The target is a DUF3558 domain-containing protein from Nocardiaceae.

Target sequence: MAVAALVFCGACSPGVSGEPVAELWDPCTIPSDAVAAAGVNAEIVDSGQFDQGNSQWRYCSFRQDWFVLTISSTTTAISEFRGDSRSVNQEDIDIGGRPALSFQQLPGTLDEACHIAYASTAGAIEFAVRNAGDPSTVGDYCAEARRISGALESATPP

Starting binder: GPYMPYYIILKQYYPGIDEEEFKKKAKELKEKVKSKNFKNDDEKYDFGAEEFEKAKKEYKEIRKKQ

Structure prediction before any mutation:
């Protein structure tokens, strides 16, 4: 009697049915061995969640000598990146067989970062390679983002 | 960039700097943006980029003195 009543009461919690779908995939769950195999220091230097406009973001960041890599999952659809006037120098590319968008952002980081995003069930996965503050030398941000996303795409959700 | 808050980006650029100081900077920028009547989002984002570059230079100078 009591066990059956508890089960029914738990199942009858109508407020639970209204919860957002959105526990975004946590990019920090990418195995550290996979990150290291991509040639990136696998120590997580920052992680968290934030909201921007109508979208949710969950991210994991890794620091290398000249860049910070941030891998994110977001509720932002690829079409929003394409339609955003701040997403410039857009190129359609292929990452691990997935159609992807390479772009840079106005304002503030245009020549010091590059972003690659591809569609995922919750919205999109984004790889951002950004300047590591004030490194003595820098490489090609978009080439590096392309290389890393290609190495790690298989560790990201559909 | 426009999707990640600038104070998070600055924290990653300059590890070890006080998170509360970065949050204060982000709040100051937010208030500056609110105090202006931009005609469109492009003008707002251009202003944000200028302020972000100023913040980078300021923290670069702080790091030199440490």
């Amino acid at each position: 009697m009591a066990v059956a009543a508890l089960v029914f009461c738990g199942a009858c919690s109508p407020g639970v049915s209204g919860e957002p779908v959105a526990e975004l995939w946590d990019p920090c769950t990418i195995p550290s061995d996979a990150v290291a195999a991509a040639g990136v220091n696998a120590e997580i230097v920052d992680s968290g969640q934030f909201d921007q406009g109508n979208s949710q973001w969950r991210y994991c960041s890794f620091r290398q000598d000249w860049f910070v890599l941030t891998i994110s999952s977001t509720t932002t659809a690829i079409s929003e990146f394409r339609g955003d006037s701040r997403s410039v120098n857009q190129e359609d590319i292929d990452i691990g067989g997935r159609p992807a968008l390479s772009f840079q952002q106005l304002p503030g980081t245009l020549d010091e970062a590059c972003h690659i995003a591809y569609a995922s069930t919750a919205g999109a996965i984004e790889f951002a390679v950004r300047n590591a503050g004030d490194p003595s030398t820098v490489g090609d941000y978009c080439a590096e983002a392309r290389r890393i996303s290609g190495a790690l795409e298989s560790a990201t959700p559909p | 960039g426009p999707y990640m808050p600038y104070y998070i980006i600055l924290k990653q650029y300059y590890p070890g700097i006080d998170e509360e100081e970065f949050k204060k900077k982000a709040k100051e920028l937010k208030e500056k943006v609110k105090s202006k009547n931009f005609k469109n989002d492009d003008e707002k984002y251009d202003f944000g980029a200028e302020e972000f570059e100023k913040a980078k230079k300021e923290y670069k100078e702080i790091r030199k003195k440490q």

All the structures and binding outcomes here are computed, not measured.

The first variant is Pro5Leu, in the binder's N-terminal loop, where the proline rests against target Phe50. It is predicted to fare far worse against the target than the starting design, which remains the current lead. No reliable pose comes out, so the new contacts are unknown. Leucine is also hydrophobic, which suggests that proline's compact ring or backbone rigidity is what matters.

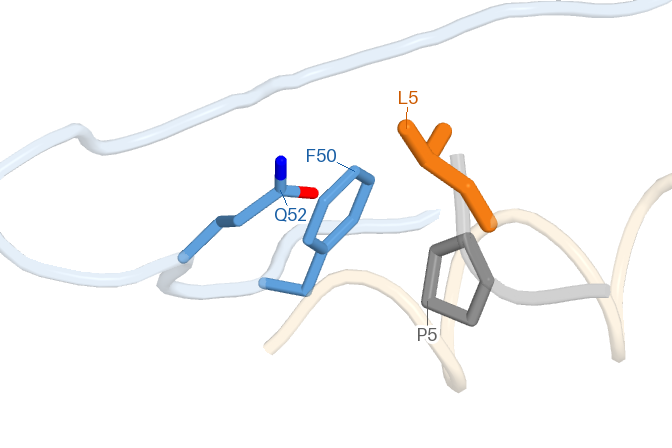
Pro5Leu beside target Phe50 and Gln52, with the old side chain in gray, the new one in orange and target residues in blue. Only one of the repeated predictions is pictured each time, with dashes for its possible hydrogen bonds; the description keeps to bonds found in a majority of the models.

Next is Gln12Arg+Lys60Ala. In helix 1, Gln12 hydrogen-bonds to target Asp46, Ser61 and, through a backbone contact, Arg63, and touches Val68. In helix 3, Lys60 forms a salt bridge with target Asp134. The pair is predicted to leave the binder binding much less tightly, and its placement is uncertain. A long cation may fit badly near target Arg63, but the removed salt bridge could also contribute.

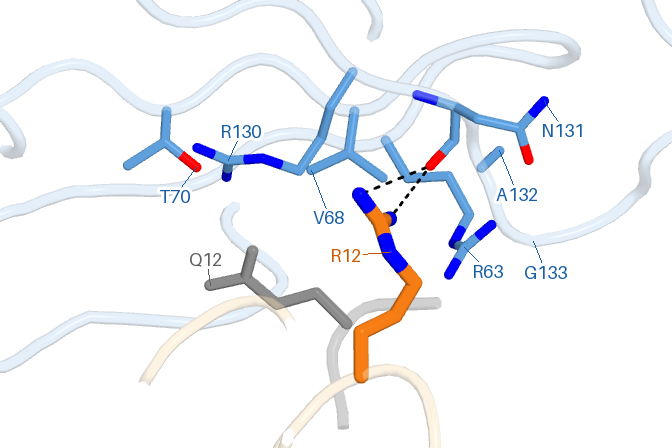
Gln12Arg with target Arg63, Val68, Thr70 and Arg130.

Pro5Glu+Asp42Glu replaces the proline on target Phe50 and lengthens a helix 3 residue that has no steady target contact. With both present, the binder's hold is predicted to loosen sharply. There is no trustworthy pose. Pro5Glu is the likelier cause, since it gives up the ring, as leucine did, and brings a charge to an aromatic surface.

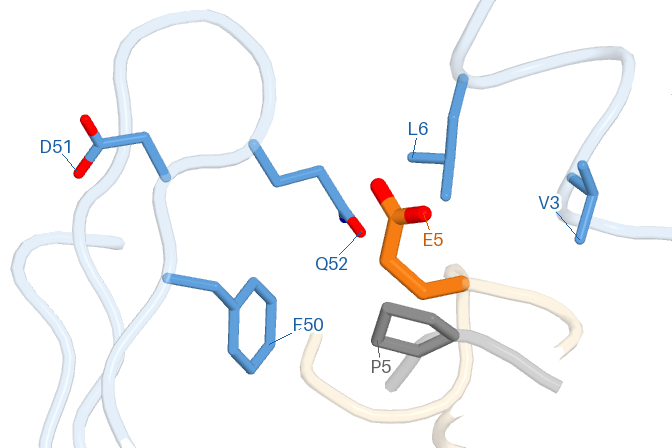
Pro5Glu near target Phe50, Asp51 and Gln52.

Met4Ala shortens a loop residue that lies against target Phe50 and Tyr59. The predicted consequence is weakened binding, with no dependable pose. A lone methyl group probably cannot reach the aromatic surface that methionine covers.

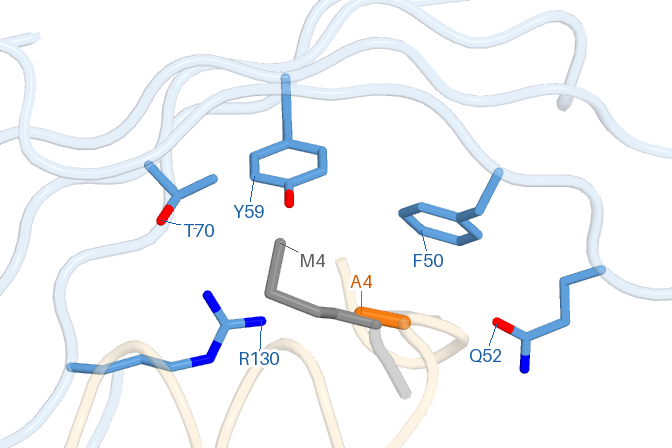
Met4Ala with target Phe50, Gln52 and Tyr59.

Ile8Phe changes a helix 1 residue that sits against target Tyr59. Once it is in the sequence, affinity is expected to be far lower. The model cannot place this binder with confidence. The space beside Tyr59 may suit a branched aliphatic side chain and be too tight for a rigid phenyl ring.

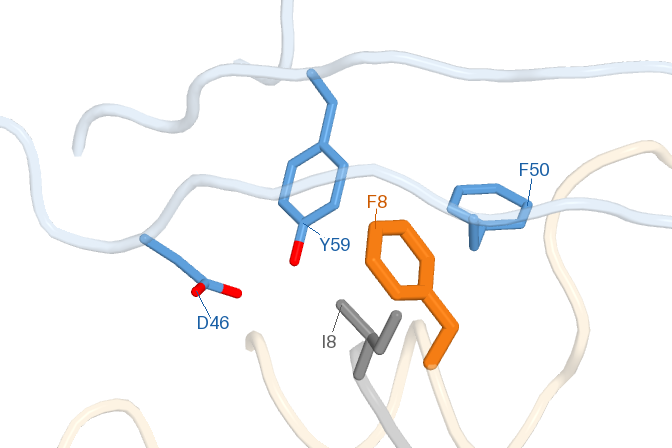
Ile8Phe among target Asp46, Phe50 and Tyr59.

Glu53Gln removes a charge from helix 3, where the glutamate only grazes target Gly108. Its predicted binding is about equal to that of the current lead, so it is not kept. Gln53 hydrogen-bonds to the Gly108 backbone and the pose shifts, with binder Gln12 packing against target Asp46 and leaving Val68. An exposed hydrogen bond may gain little over the bonds to water that it replaces.

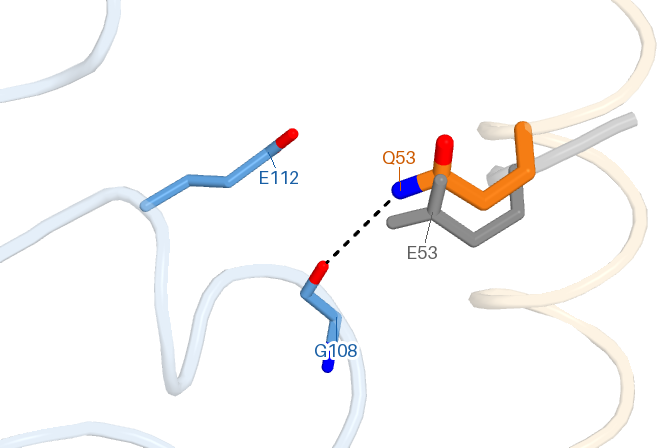
Glu53Gln near target Gly108 and Glu112.

Pro5Leu+Tyr13Ser combines the leucine at the target Phe50 contact with a change in helix 1, where Tyr13 lies across target Arg130, Asn131 and Gly133. This is expected to leave the binder binding less tightly, without a clear pose. Pro5Leu alone is enough for a predicted loss. The drop is smaller here, but that is thin evidence that serine helps.

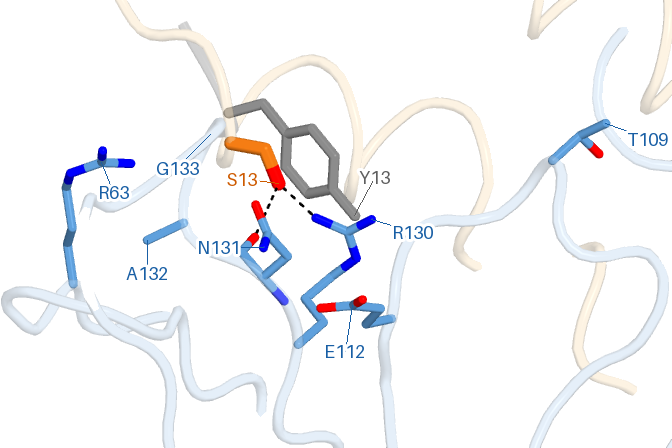
Tyr13Ser with target Arg130, Asn131 and Gly133.

Phe52Gly strips the side chain from a helix 3 residue that touches target Gly108 and Thr109. With glycine there, the modelled hold loosens greatly and no settled pose emerges. Lost packing may be only part of the reason, because glycine also tends to destabilize helices.

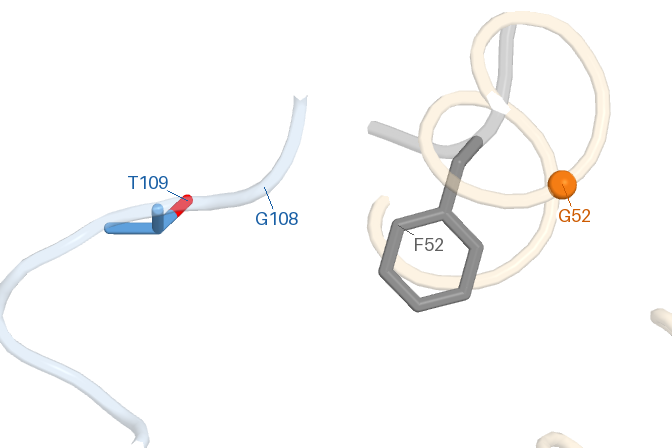
Phe52Gly beside target Gly108 and Thr109.

Tyr13Pro+Lys60Arg alters both the ring lying on target Arg130, Asn131 and Gly133 and the lysine paired with target Asp134. The computed result is preserved binding, and the current lead stays.

Pro13 now touches target Val45, and Arg60 pairs with target Glu112. Binder Pro2 trades target Gln105 for Phe81, binder Tyr3 packs against target Asp84 and Arg86, and binder Gln12 loses target Arg63 and Val68. The new contacts seem to offset the old. The Asp134 salt bridge therefore looks replaceable, which casts more suspicion on Gln12Arg in the earlier pair.

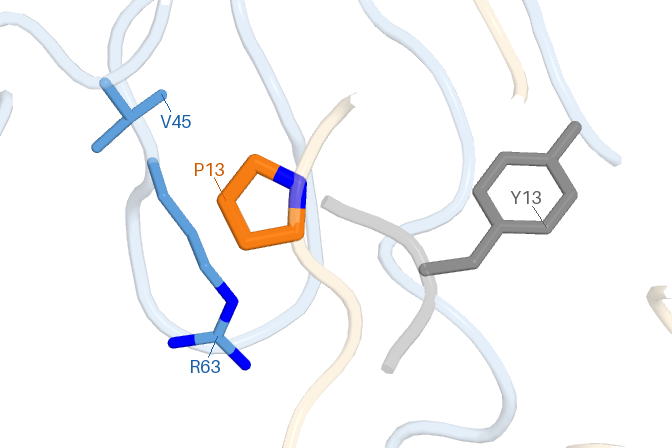
Tyr13Pro with target Val45 and Arg63, the old binder overlaid on the new pose.

Ile9Met changes a helix 1 residue that leans on target Arg130. With it in the sequence, predicted affinity is essentially unchanged, and it is not carried forward. Met9 keeps that contact, while binder Tyr45 picks up target Gln52. Either hydrophobic side chain can apparently lie along the arginine.

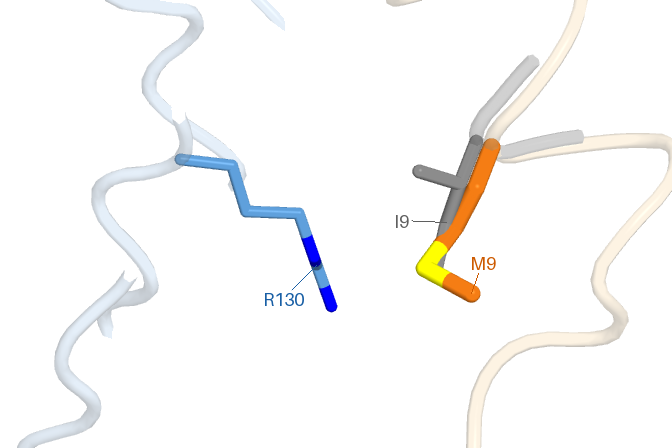
Ile9Met against target Arg130.

Ala49Tyr enlarges a helix 3 residue that touches target Pro107. Against the target, it is predicted to do about as well as the current lead, which stays in place. Tyr49 reaches both Pro107 and Gly108, so there seems to be room for a ring but little reward for it.

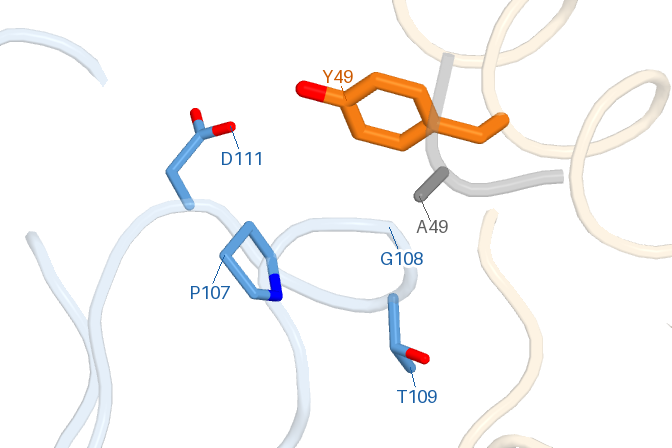
Ala49Tyr beside target Pro107 and Gly108.

Met4Ile puts a branched side chain where methionine contacts target Phe50 and Tyr59. It is predicted to leave the binder binding more tightly, and this variant becomes the current lead.

Ile4 keeps Phe50 and exchanges Tyr59 for target Trp57. Nearby, binder Pro2 settles against target Phe81 and Asp84, and its packing on Gln105 gives way to a backbone hydrogen bond. Unlike alanine, isoleucine is large enough to reach the aromatic patch, and its stiffer shape may help seat the whole loop.

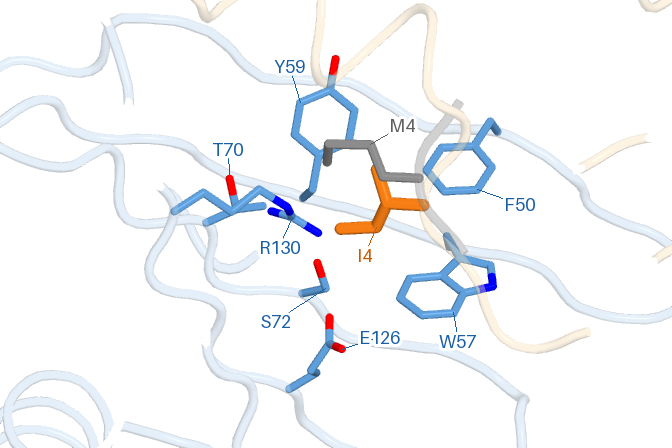
Met4Ile with target Phe50, Trp57 and Tyr59.

Asp46Tyr replaces the binder's own Asp46, in helix 3, which forms a salt bridge with target Arg86 in the current lead. With tyrosine present, the hold is expected to loosen. The pose is unresolved, but a neutral, bulky ring presumably cannot make up for the lost charge pairing.

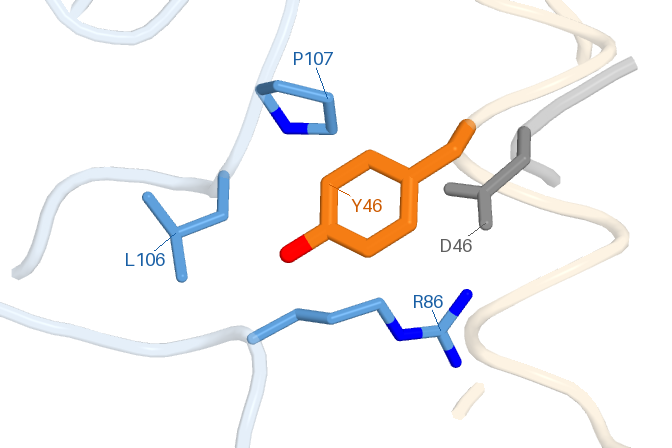
Binder Asp46Tyr near target Arg86, Leu106 and Pro107.

Glu53Pro+Arg63Ala changes two helix 3 residues that only brush the target, binder Glu53 at Gly108 and binder Arg63 at Gly133. The predicted effect is weakened binding, with no convincing pose. Such faint contacts explain little. Since glutamine is tolerated at 53, a proline disrupting the helix is a plausible cause, though the two edits are not separated.

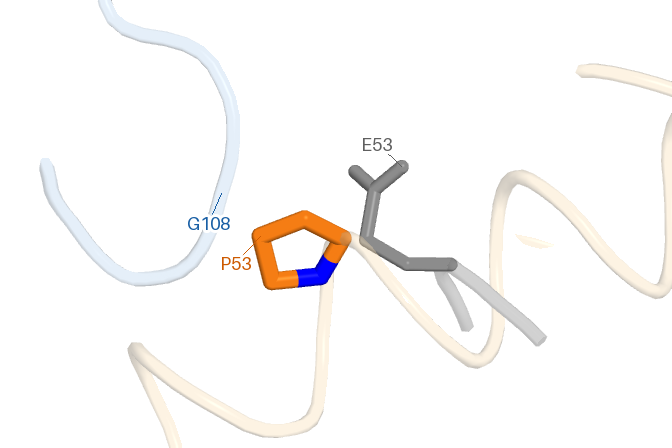
Glu53Pro next to target Gly108.

Gln12Asp changes the residue that hydrogen-bonds to target Asp46, Ser61 and Arg63 and also packs against that aspartate. Once it is in place, affinity is predicted to be much lower, and the binder has no well-defined position. Aspartate is shorter, has no side-chain hydrogen-bond donor and would bring a negative charge close to target Asp46. Together with the arginine variant, this suggests that the site prefers a neutral amide.

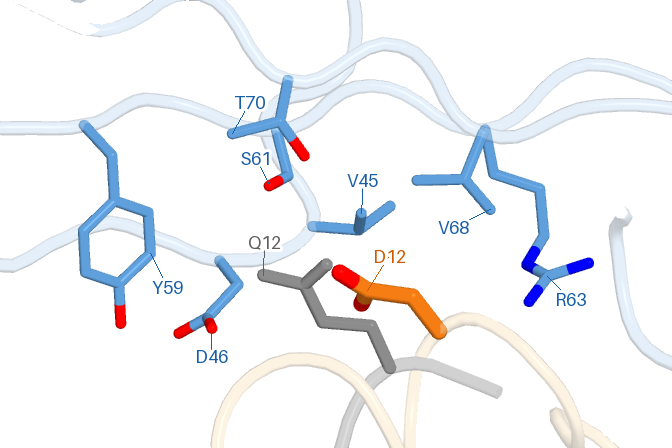
Gln12Asp among target Asp46, Ser61, Arg63 and Val68.

Asp42Gln+Ala49Trp makes two edits in helix 3. In the current lead, Asp42 engages target Arg86 through a salt bridge, packing and a backbone hydrogen bond, while Ala49 touches target Pro107. The pair is predicted to fare far worse than the current lead and yields no credible pose. Losing the charge beside Arg86 could be responsible, or tryptophan may overfill a space that accepts tyrosine.

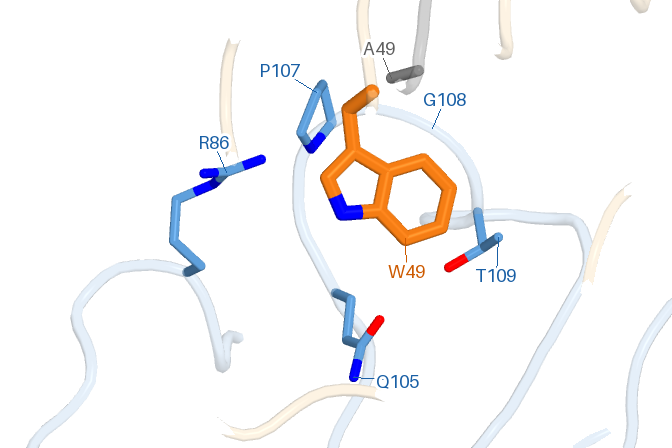
Ala49Trp near target Arg86, Pro107 and Gly108.

Pro15Ile sits in the loop after helix 1, where the proline rests on target Arg63. With this edit the binder is predicted to bind more tightly, and it is carried forward into the current lead.

Ile15 packs against target Val45 and makes a backbone hydrogen bond with Arg63. Binder Gln12 gives up its own bond to Arg63 and gains one to target Thr70, while binder Tyr13 bonds to the backbone of target Asp134. Isoleucine is a natural hydrophobic partner for valine, and removing the proline may let the loop adjust.

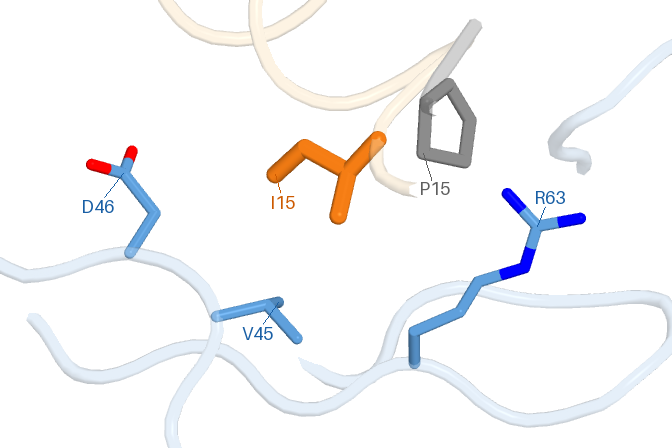
Pro15Ile with target Val45, Asp46 and Arg63.

Ile4Gln+Tyr45Gln replaces the loop isoleucine on target Phe50 and Trp57, along with a helix 3 tyrosine that makes only glancing contact with target Arg86 and Pro107. With both present, the hold is predicted to tighten, making this the current lead.

Gln4 still lies against Phe50, Gln45 packs on Pro107, and binder Pro2 takes up the contact with Trp57. Neither edit is tested alone, so the credit cannot be assigned. Across methionine, alanine, isoleucine and glutamine, position 4 seems to need enough reach to meet Phe50 more than it needs a purely hydrophobic side chain.

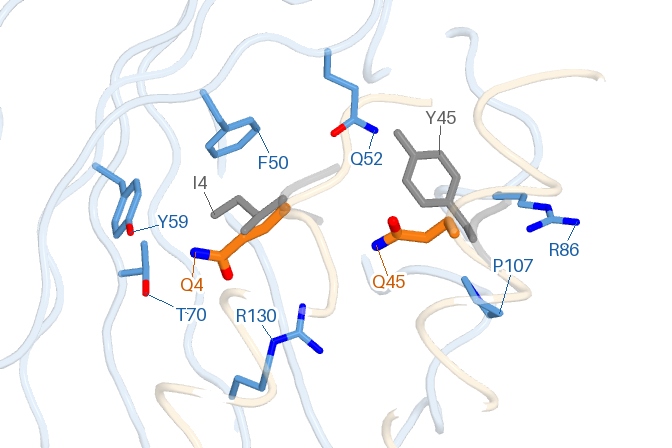
Ile4Gln and Tyr45Gln with target Phe50, Tyr59, Arg86 and Pro107.

Tyr3Phe removes the hydroxyl from a loop residue that now sits against target Gln52 and Gln105. The predicted consequence is weakened binding, so the current lead stays.

Phe3 makes a backbone hydrogen bond with Gln52 and touches target Asp84, Arg86, Phe103 and Gln105. Binder Pro2 gains target Thr76 but loses Trp57 and its bond to Gln105. Binder Tyr6 bonds to the backbone of target Pro107, and binder Gln45 to target Gln52. These contacts do not clearly explain the loss, although the displacement of Pro2 may matter.

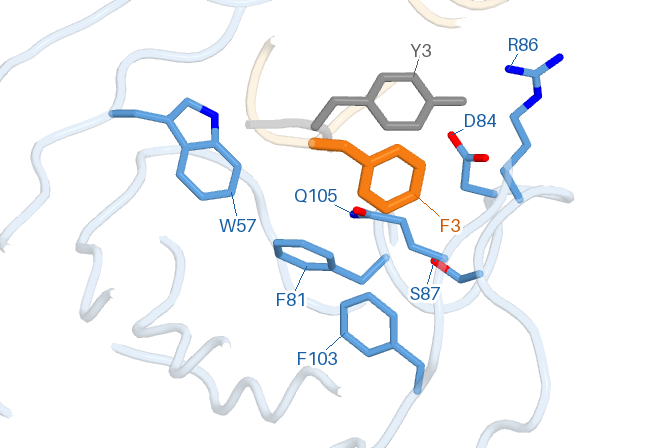
Tyr3Phe among target Trp57, Asp84, Arg86, Phe103 and Gln105.

The best design overall carries Met4Gln+Pro15Ile+Tyr45Gln, with position 4 reached by way of isoleucine. It is predicted to bind far better than the starting design, and its interface is modelled with confidence.

Final binder: GPYQPYYIILKQYYIGIDEEEFKKKAKELKEKVKSKNFKNDDEKQDFGAEEFEKAKKEYKEIRKKQ

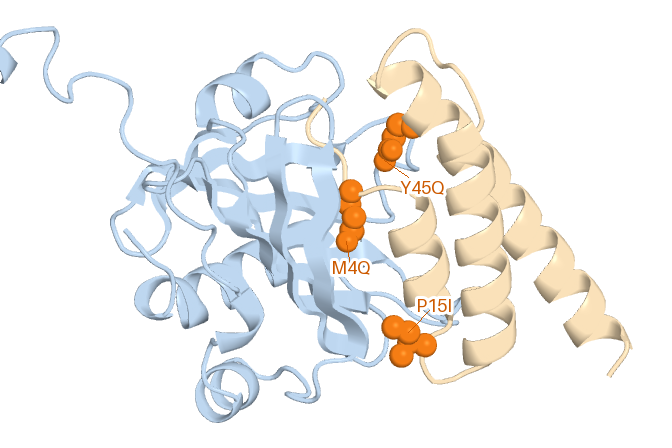
The final complex, with the target in pale blue, the binder in pale orange and the side chains that differ from the start as orange spheres.

The predictions favor a binder that fits its N-terminal loop and first helix closely to the target's aromatic surface. That means Pro2 against target Trp57 and Phe81, tyrosine at 3, a side chain longer than alanine at 4 and proline at 5 on target Phe50, and isoleucine at 8 against target Phe50 and Tyr59. They also favor neutral glutamine at 12, hydrogen-bonding to target Asp46 and Ser61, and isoleucine at 15 on target Val45. Binder Lys11 adds a salt bridge to target Asp46, though it is never varied.

On helix 3, the predictions favor keeping binder Asp46, and possibly Asp42, opposite target Arg86, with Gln45 on target Pro107. Phe52 is worth keeping too, perhaps for the fold, since it has no steady target contact in the final model. There is more freedom elsewhere: methionine at 9, tyrosine at 49, glutamine at 53 and the Tyr13Pro+Lys60Arg pair all leave predicted binding about level.

The changes to avoid, on these predictions, are replacing Pro5, shrinking position 4 to alanine, putting phenylalanine at 3 or 8, charging position 12, and placing glycine or probably proline in the middle of helix 3.